Design review of a nanobody against L-rhamnose mutarotase

The starting design was a nanobody that sat against an Actinomycetota L-rhamnose mutarotase mainly through CDR2, with support from CDR1, CDR3 and the framework. All structures and binding effects described here were predicted by computation, not measured. Residues are numbered sequentially along each chain, without an antibody numbering scheme.

Target sequence: MERMCFKFEIHSGTEEVYERAHNEIWPEFAEAILEVGYRNYSLFRRGTEIICYCECIPDIATAQTKMKENYSHLVERWNKEMEPLITKMTDNEGNLFTYDLIWHLNVDAEKL

Starting design: QVQLVESGGGLVQAGDSLRLSCAASGRTDSINSMGWFRQAPGKERERVASIVTFMDYPDYADSVKGRFTISRDNAKRTLYLQMNTLKPEDTAVYYCAAQDYGGNWYWGQGTQVTVSS

A model of the two together, with the target as the first chain:
Amino acid sequence: MERMCFKFEIHSGTEEVYERAHNEIWPEFAEAILEVGYRNYSLFRRGTEIICYCECIPDIATAQTKMKENYSHLVERWNKEMEPLITKMTDNEGNLFTYDLIWHLNVDAEKL
Amino acid sequence: QVQLVESGGGLVQAGDSLRLSCAASGRTDSINSMGWFRQAPGKERERVASIVTFMDYPDYADSVKGRFTISRDNAKRTLYLQMNTLKPEDTAVYYCAAQDYGGNWYWGQGTQVTVSS
């Protein structure tokens, strides 16, 4: 399992629309997200800044590949809904604003 | 270790369309972002369009929004740039680039696009 964390920005004034779009996520898209291996997919907001956290089973590359190969039509539709809301996903050089995982408490009770 | 090879450049007239292709090989399963950059003579290299592999989310420079479309074909390991309504100011060498999860960038050798008025 791998963990992913990154941030991006939404347009000022779109905060409620952005949140509603996720609260009303298409059931088939939610099912696709889970089927390809995303777990605990979470969005946090402060002002116009969004932090995305998720867990990928077995790993990030596998989940992203399955999503692209099996559900690209859903991804394209979702991205069109997001385009008017998101200001940018990356810096000027195309880098995601990622966060390194520096610490994780392992909750395997058999080892504590 | 990602290798990138561009194709599809050429000489066209203003208003024409071109489609650039970038064939990717090597460790492509570790790629975080891909994009097209361009450099005109005497100018700095600029990002034209990029796509993050997370949800294939695209981003465009303002100068090309509505005219250019970036896309990927994962089965062919190919990145595309569809360039419509070309203008003389789009004349440049176009580079394909990819970024891995470690933040390293890999670059193609470039393909020339020339748009005559």

In CDR2, Phe54 lay against target Met4, Phe6, Tyr38 and Tyr41, and Met55 against target Phe29 and Val75. Binder Asp56 paired with target Lys68, and binder Tyr57 covered target Asn79, Ile86 and Met89. Binder Ser33, Arg47, Gln99 and Trp105 hydrogen-bonded to the target loop from Thr90 to Asn95. Each variant was made from, and compared with, the best design so far, called the reference.

Ser50Phe replaced a CDR2 serine that only grazed target Thr90 and Gly94. Versus the reference, this variant was predicted to be the weaker binder. It could not be placed reliably on the target, possibly because there was too little room for a ring beside that loop.

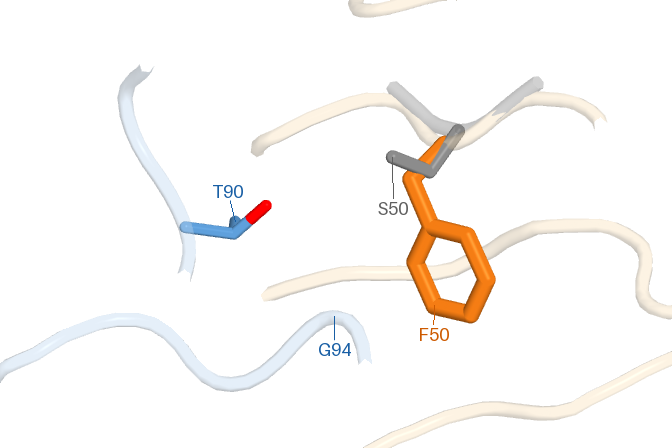
Ser50Phe beside target Thr90 and Gly94, with the old side chain gray, the new one orange and target residues blue. Each close-up shows one of several predicted models, with close polar atoms joined by dashes; some don't hold up in repeat predictions, and the text doesn't count them.

Tyr101Phe removed the hydroxyl from a CDR3 residue that rested on target Ile60 and hydrogen-bonded to Gln64. Predicted affinity was maintained, and the reference stood. Phenylalanine kept the Ile60 contact without the hydrogen bond, suggesting that the bond contributed little.

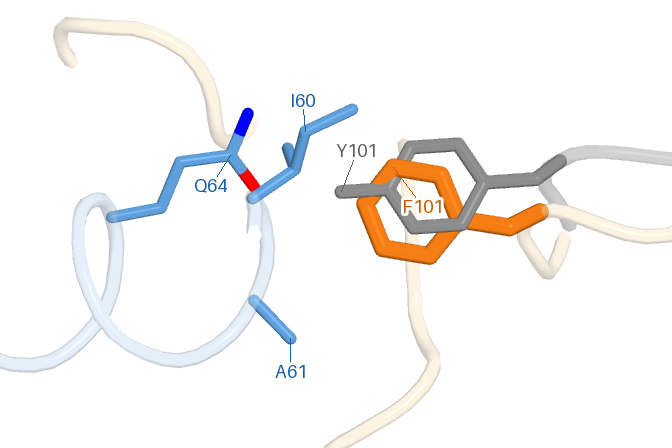
Tyr101Phe with target Ile60, Ala61 and Gln64.

Ser33Gln lengthened a CDR1 side chain that hydrogen-bonded to the backbone of target Gly94. When it was introduced, modelled binding improved, and the variant became the reference. Glutamine kept that bond and also reached target Leu96, while binder Phe54 and Asp59 picked up target Cys52 and Met89, respectively. The longer side chain may have added packing while still satisfying the loop backbone.

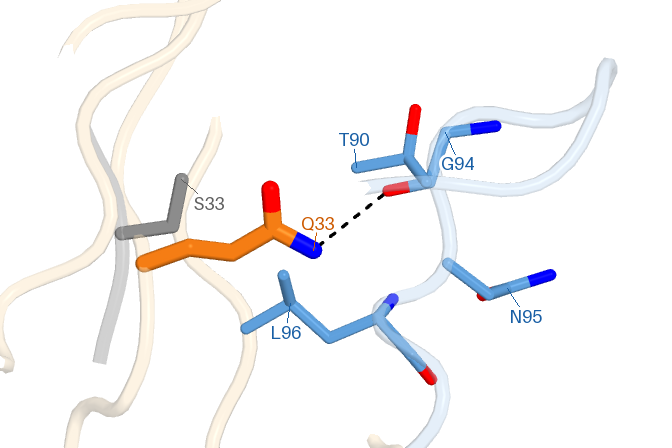
Ser33Gln with target Gly94, Asn95 and Leu96.

Tyr57Phe/Asp59Glu changed the CDR2 tyrosine lying on target Asn79, Ile86 and Met89, and the aspartate touching that same methionine. The pair was expected to leave binding about unchanged and was not kept. Phe57 added target Met82 and Glu83, and Glu59 hydrogen-bonded to target Thr90 and the Met89 backbone, while binder Phe54 lost target Cys52. The extra contacts brought no evident net benefit.

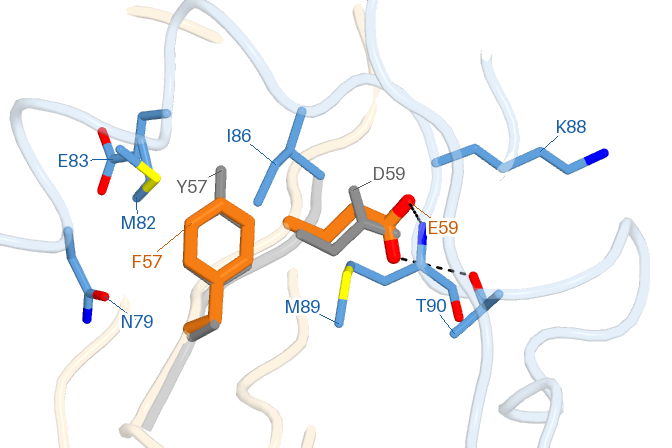
Tyr57Phe/Asp59Glu with target Met82, Glu83, Ile86, Met89 and Thr90.

Phe54Met put a flexible chain in place of the CDR2 ring nestled among target Met4, Phe6, Tyr38, Tyr41 and Cys52. Following this mutation, predicted binding was greatly reduced. No dependable pose emerged, but this aromatic-rich pocket probably needed the shape of a flat ring as well as hydrophobicity.

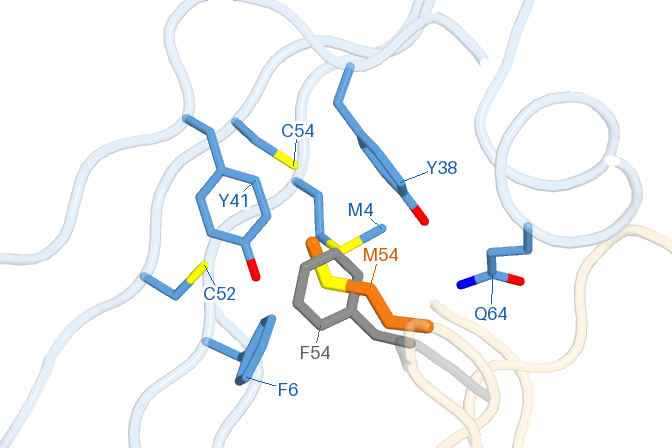
Phe54Met with target Met4, Phe6, Tyr38, Tyr41 and Cys52.

Tyr57Phe, now alone, took the hydroxyl off the ring covering target Asn79, Ile86 and Met89. Against the reference, it was predicted to be about an equally good binder, so tyrosine stayed. The ring again added target Met82 and Glu83, and the hydroxyl appeared dispensable.

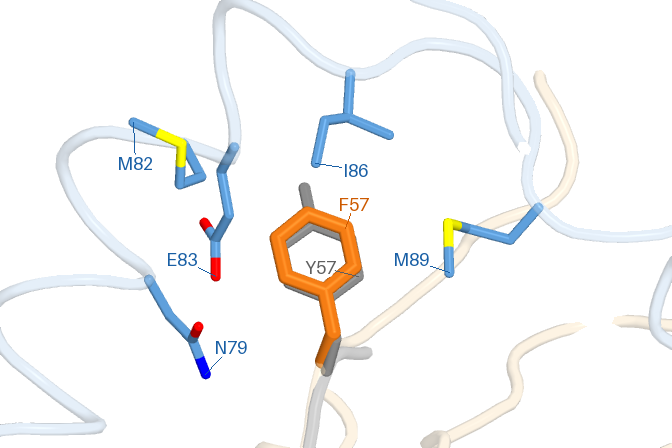
Tyr57Phe with target Asn79, Met82, Glu83, Ile86 and Met89.

Tyr57Thr/Trp105Ser put small polar residues in place of that tyrosine and of a CDR3 tryptophan that touched target Gly94 and hydrogen-bonded to Asn95. Computed affinity worsened sharply, and the binder's placement became uncertain. Lost aromatic surface was a plausible cause, though the two mutations could not be judged separately.

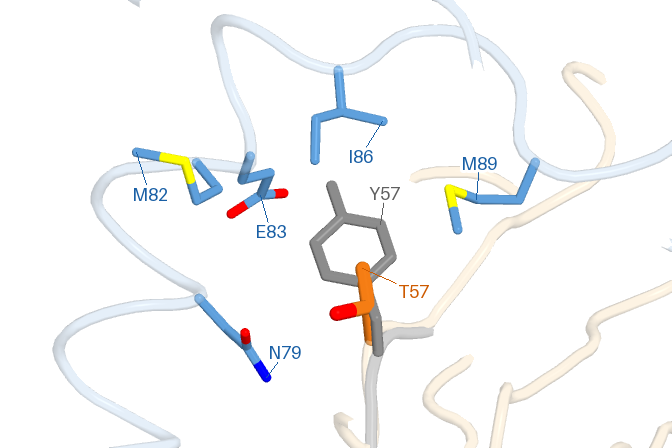
Tyr57Thr, overlaid on the reference pose, with target Asn79, Ile86 and Met89.

Asp29Glu/Asn32Lys altered two CDR1 residues, the first just brushing target Ala61 and the second resting on target Leu96. When both were introduced, modelled binding declined. Glu29 stayed peripheral, Lys32 added packing and a hydrogen bond with target Thr98, and binder Asp59 lost target Met89. These contacts did not clearly explain the decline.

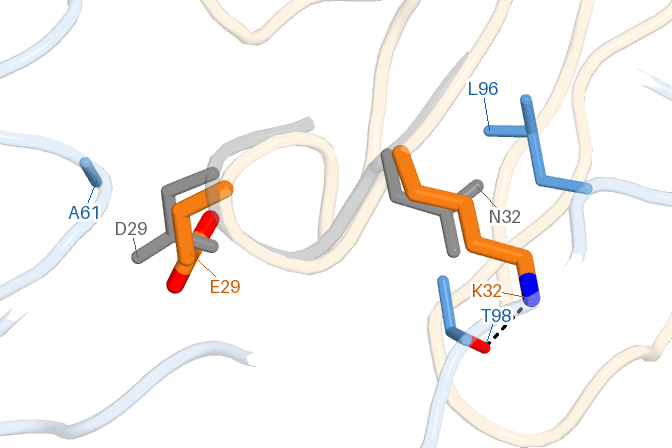
Asp29Glu/Asn32Lys with target Ala61, Leu96 and Thr98.

Tyr57Trp enlarged the ring over target Asn79, Ile86 and Met89. It was expected to strengthen binding and joined Gln33 in the reference. Tryptophan kept those partners and added target Met82 and Glu83. Phenylalanine had reached the same residues without benefit, so the broader indole probably covered them more fully. Elsewhere, binder Asn32 and Gln33 left target Leu96 for the Glu93 to Asn95 stretch, and binder Thr53 lost its hydrogen bond to target Gln64.

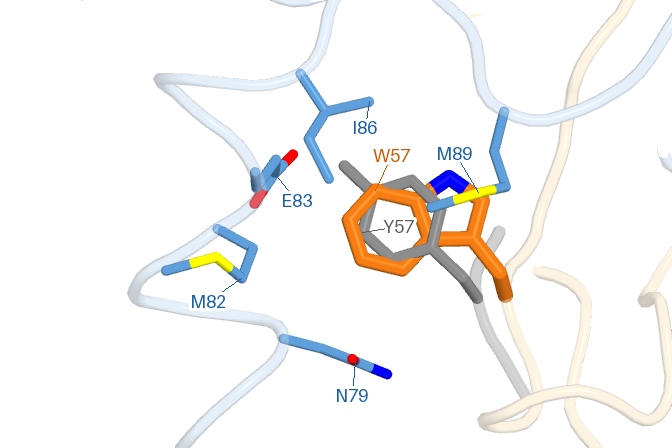
Tyr57Trp with target Asn79, Met82, Glu83, Ile86 and Met89.

Asp56Val exchanged the CDR2 aspartate, salt-bridged to target Lys68, for a branched nonpolar residue. After this change, predicted binding was much weaker. No trustworthy pose was found, but valine cannot balance a lysine's charge, so the missing salt bridge was a likely reason.

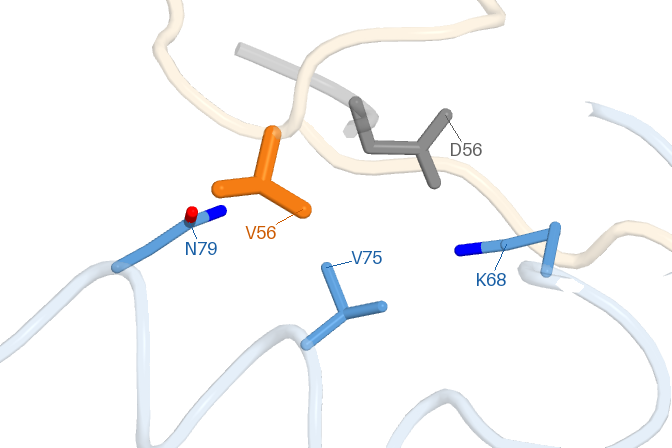
Asp56Val, overlaid on the reference pose, with target Lys68, Val75 and Asn79.

Gln33Val/Trp57Tyr replaced the glutamine that engaged target Glu93, Gly94 and Asn95, and restored tyrosine on the target patch between Asn79 and Met89. Versus the reference, this was predicted to be the weaker binder. Val33 touched target Leu96 without hydrogen bonding, and Tyr57 lost target Met82 and Glu83. Reversing the tryptophan gain could have been enough, leaving the valine's effect unclear.

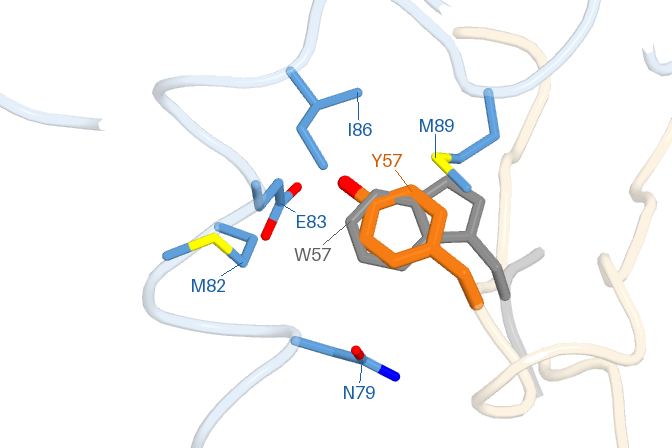
Trp57Tyr with target Asn79, Met82, Glu83, Ile86 and Met89.

Trp57Val put a compact side chain where the indole spanned target Asn79, Met82, Glu83, Ile86 and Met89. Predicted affinity fell steeply. Valine reached only Met89 and the binder shifted, suggesting that a large ring here helped to seat the whole interface.

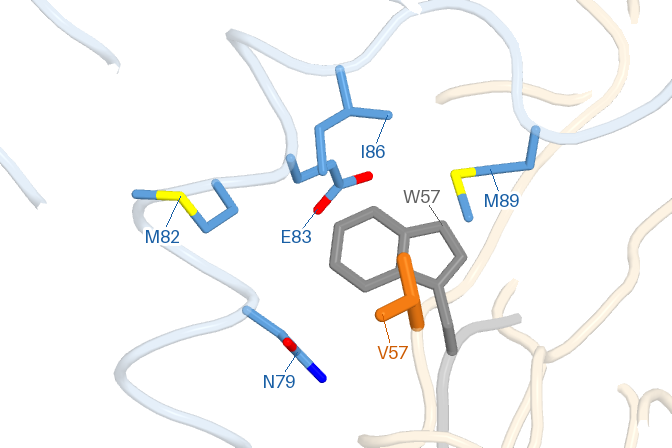
Trp57Val with target Asn79, Met82, Glu83, Ile86 and Met89.

Phe54Trp enlarged a ring that, in this reference, touched target Met4, Phe6 and Leu96. When it was introduced, modelled binding declined severely. Tryptophan kept Met4 and Phe6 but traded Leu96 for target Gln64, while binder Val52 and Thr53 lost packing on target Thr90 and Gln64, respectively. The extra bulk may have displaced its neighbours.

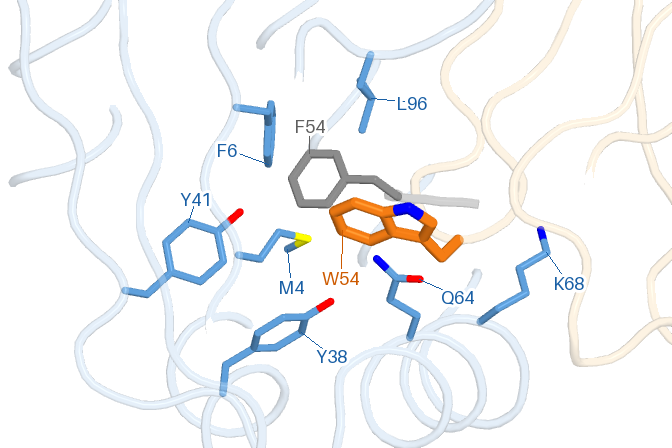
Phe54Trp with target Met4, Phe6, Gln64 and Leu96.

Met55Leu changed the CDR2 residue that lay against target Phe29, Val75 and Trp78 and made a backbone hydrogen bond to Asn79. It was expected to weaken binding greatly. Leucine kept Val75 and the backbone bond but lost both aromatic partners, probably because its shorter, branched chain could not reach as far.

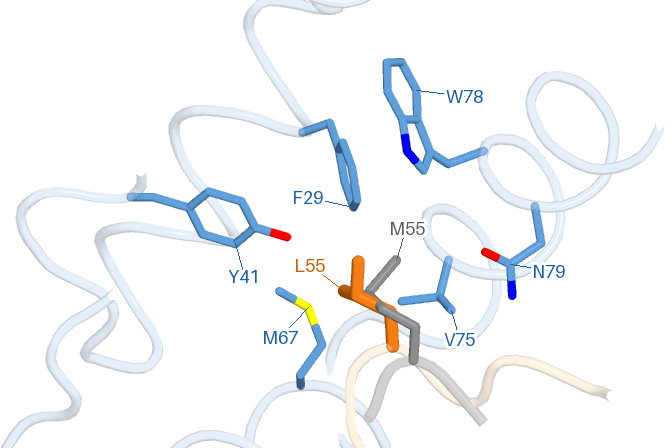
Met55Leu with target Phe29, Val75, Trp78 and Asn79.

Asp59Leu/Tyr101Arg replaced an aspartate now salt-bridged to target Lys88, and a tyrosine that touched target Ile60 and Ala61 and hydrogen-bonded to Gln64. Following these mutations, predicted binding was enhanced, and both entered the reference. Leu59 settled against target Met89, and Arg101 kept target Ile60. Binder Asn32 and Gln33 returned to target Leu96, and binder Arg47 hydrogen-bonded to target Thr90. Nonpolar packing on methionine may have helped, as may a more positive binder facing an acidic target, but neither mutation was tested alone.

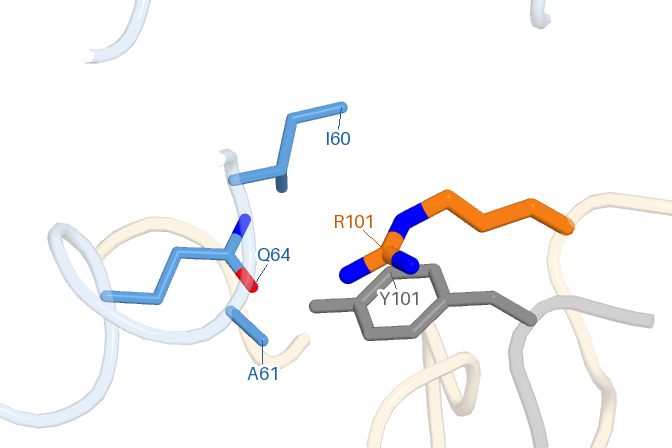
Tyr101Arg with target Ile60, Ala61 and Gln64.

Trp57Phe put a single ring where the indole covered target Asn79, Met82, Glu83, Ile86 and Met89. Compared with the reference, it was predicted to bind more weakly, so tryptophan stayed. Phenylalanine touched the same residues, but binder Arg47 lost its bond to target Thr90, and binder Met55 and Arg72 lost packing on target Val75 and Lys68, respectively. Ring area again seemed to matter.

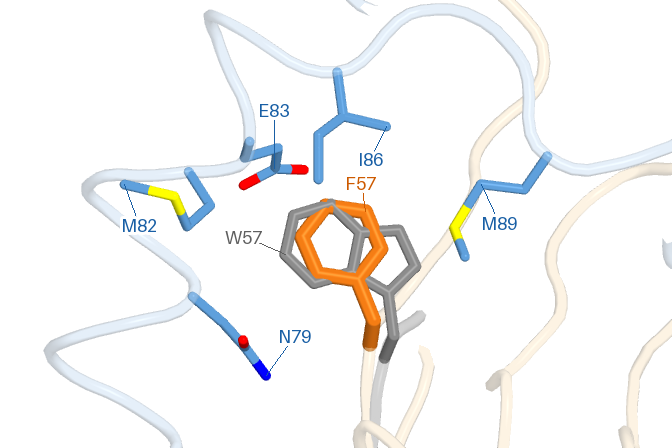
Trp57Phe with target Asn79, Met82, Glu83, Ile86 and Met89.

The best design overall carried Ser33Gln/Tyr57Trp/Asp59Leu/Tyr101Arg. It was predicted to bind far better than the start, with a confidently modelled interface.

Final design: QVQLVESGGGLVQAGDSLRLSCAASGRTDSINQMGWFRQAPGKERERVASIVTFMDWPLYADSVKGRFTISRDNAKRTLYLQMNTLKPEDTAVYYCAAQDRGGNWYWGQGTQVTVSS

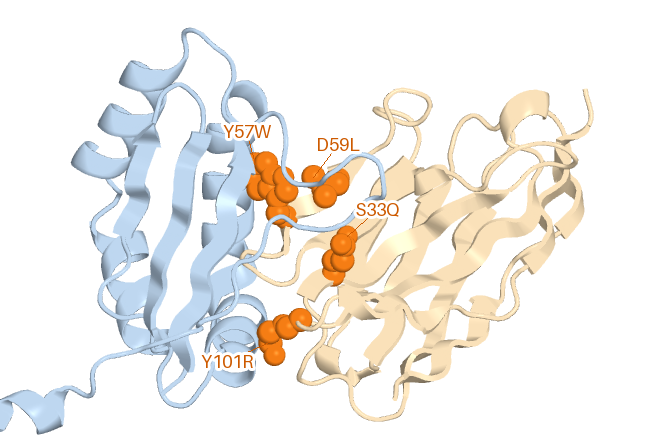
The final complex, with the target pale blue, the binder pale orange and side chains that differ from the start as orange spheres.

For this target, the predictions favored an interface carried by binder positions 54 to 57: phenylalanine at 54 against target Met4 and Phe6, methionine at 55 reaching target Phe29 and Trp78, aspartate at 56 opposite target Lys68, and tryptophan at 57 across the target patch from Asn79 to Met89. They also favored glutamine at binder position 33, beside the target's Gly94 loop, and binder Leu59 and Arg101 as a pair. They argued against a bulky ring at 50, a small side chain at 57, a nonpolar replacement at 56, and even the seemingly conservative hydrophobic swaps tried at 54 and 55, where shape appeared to count as much as chemistry.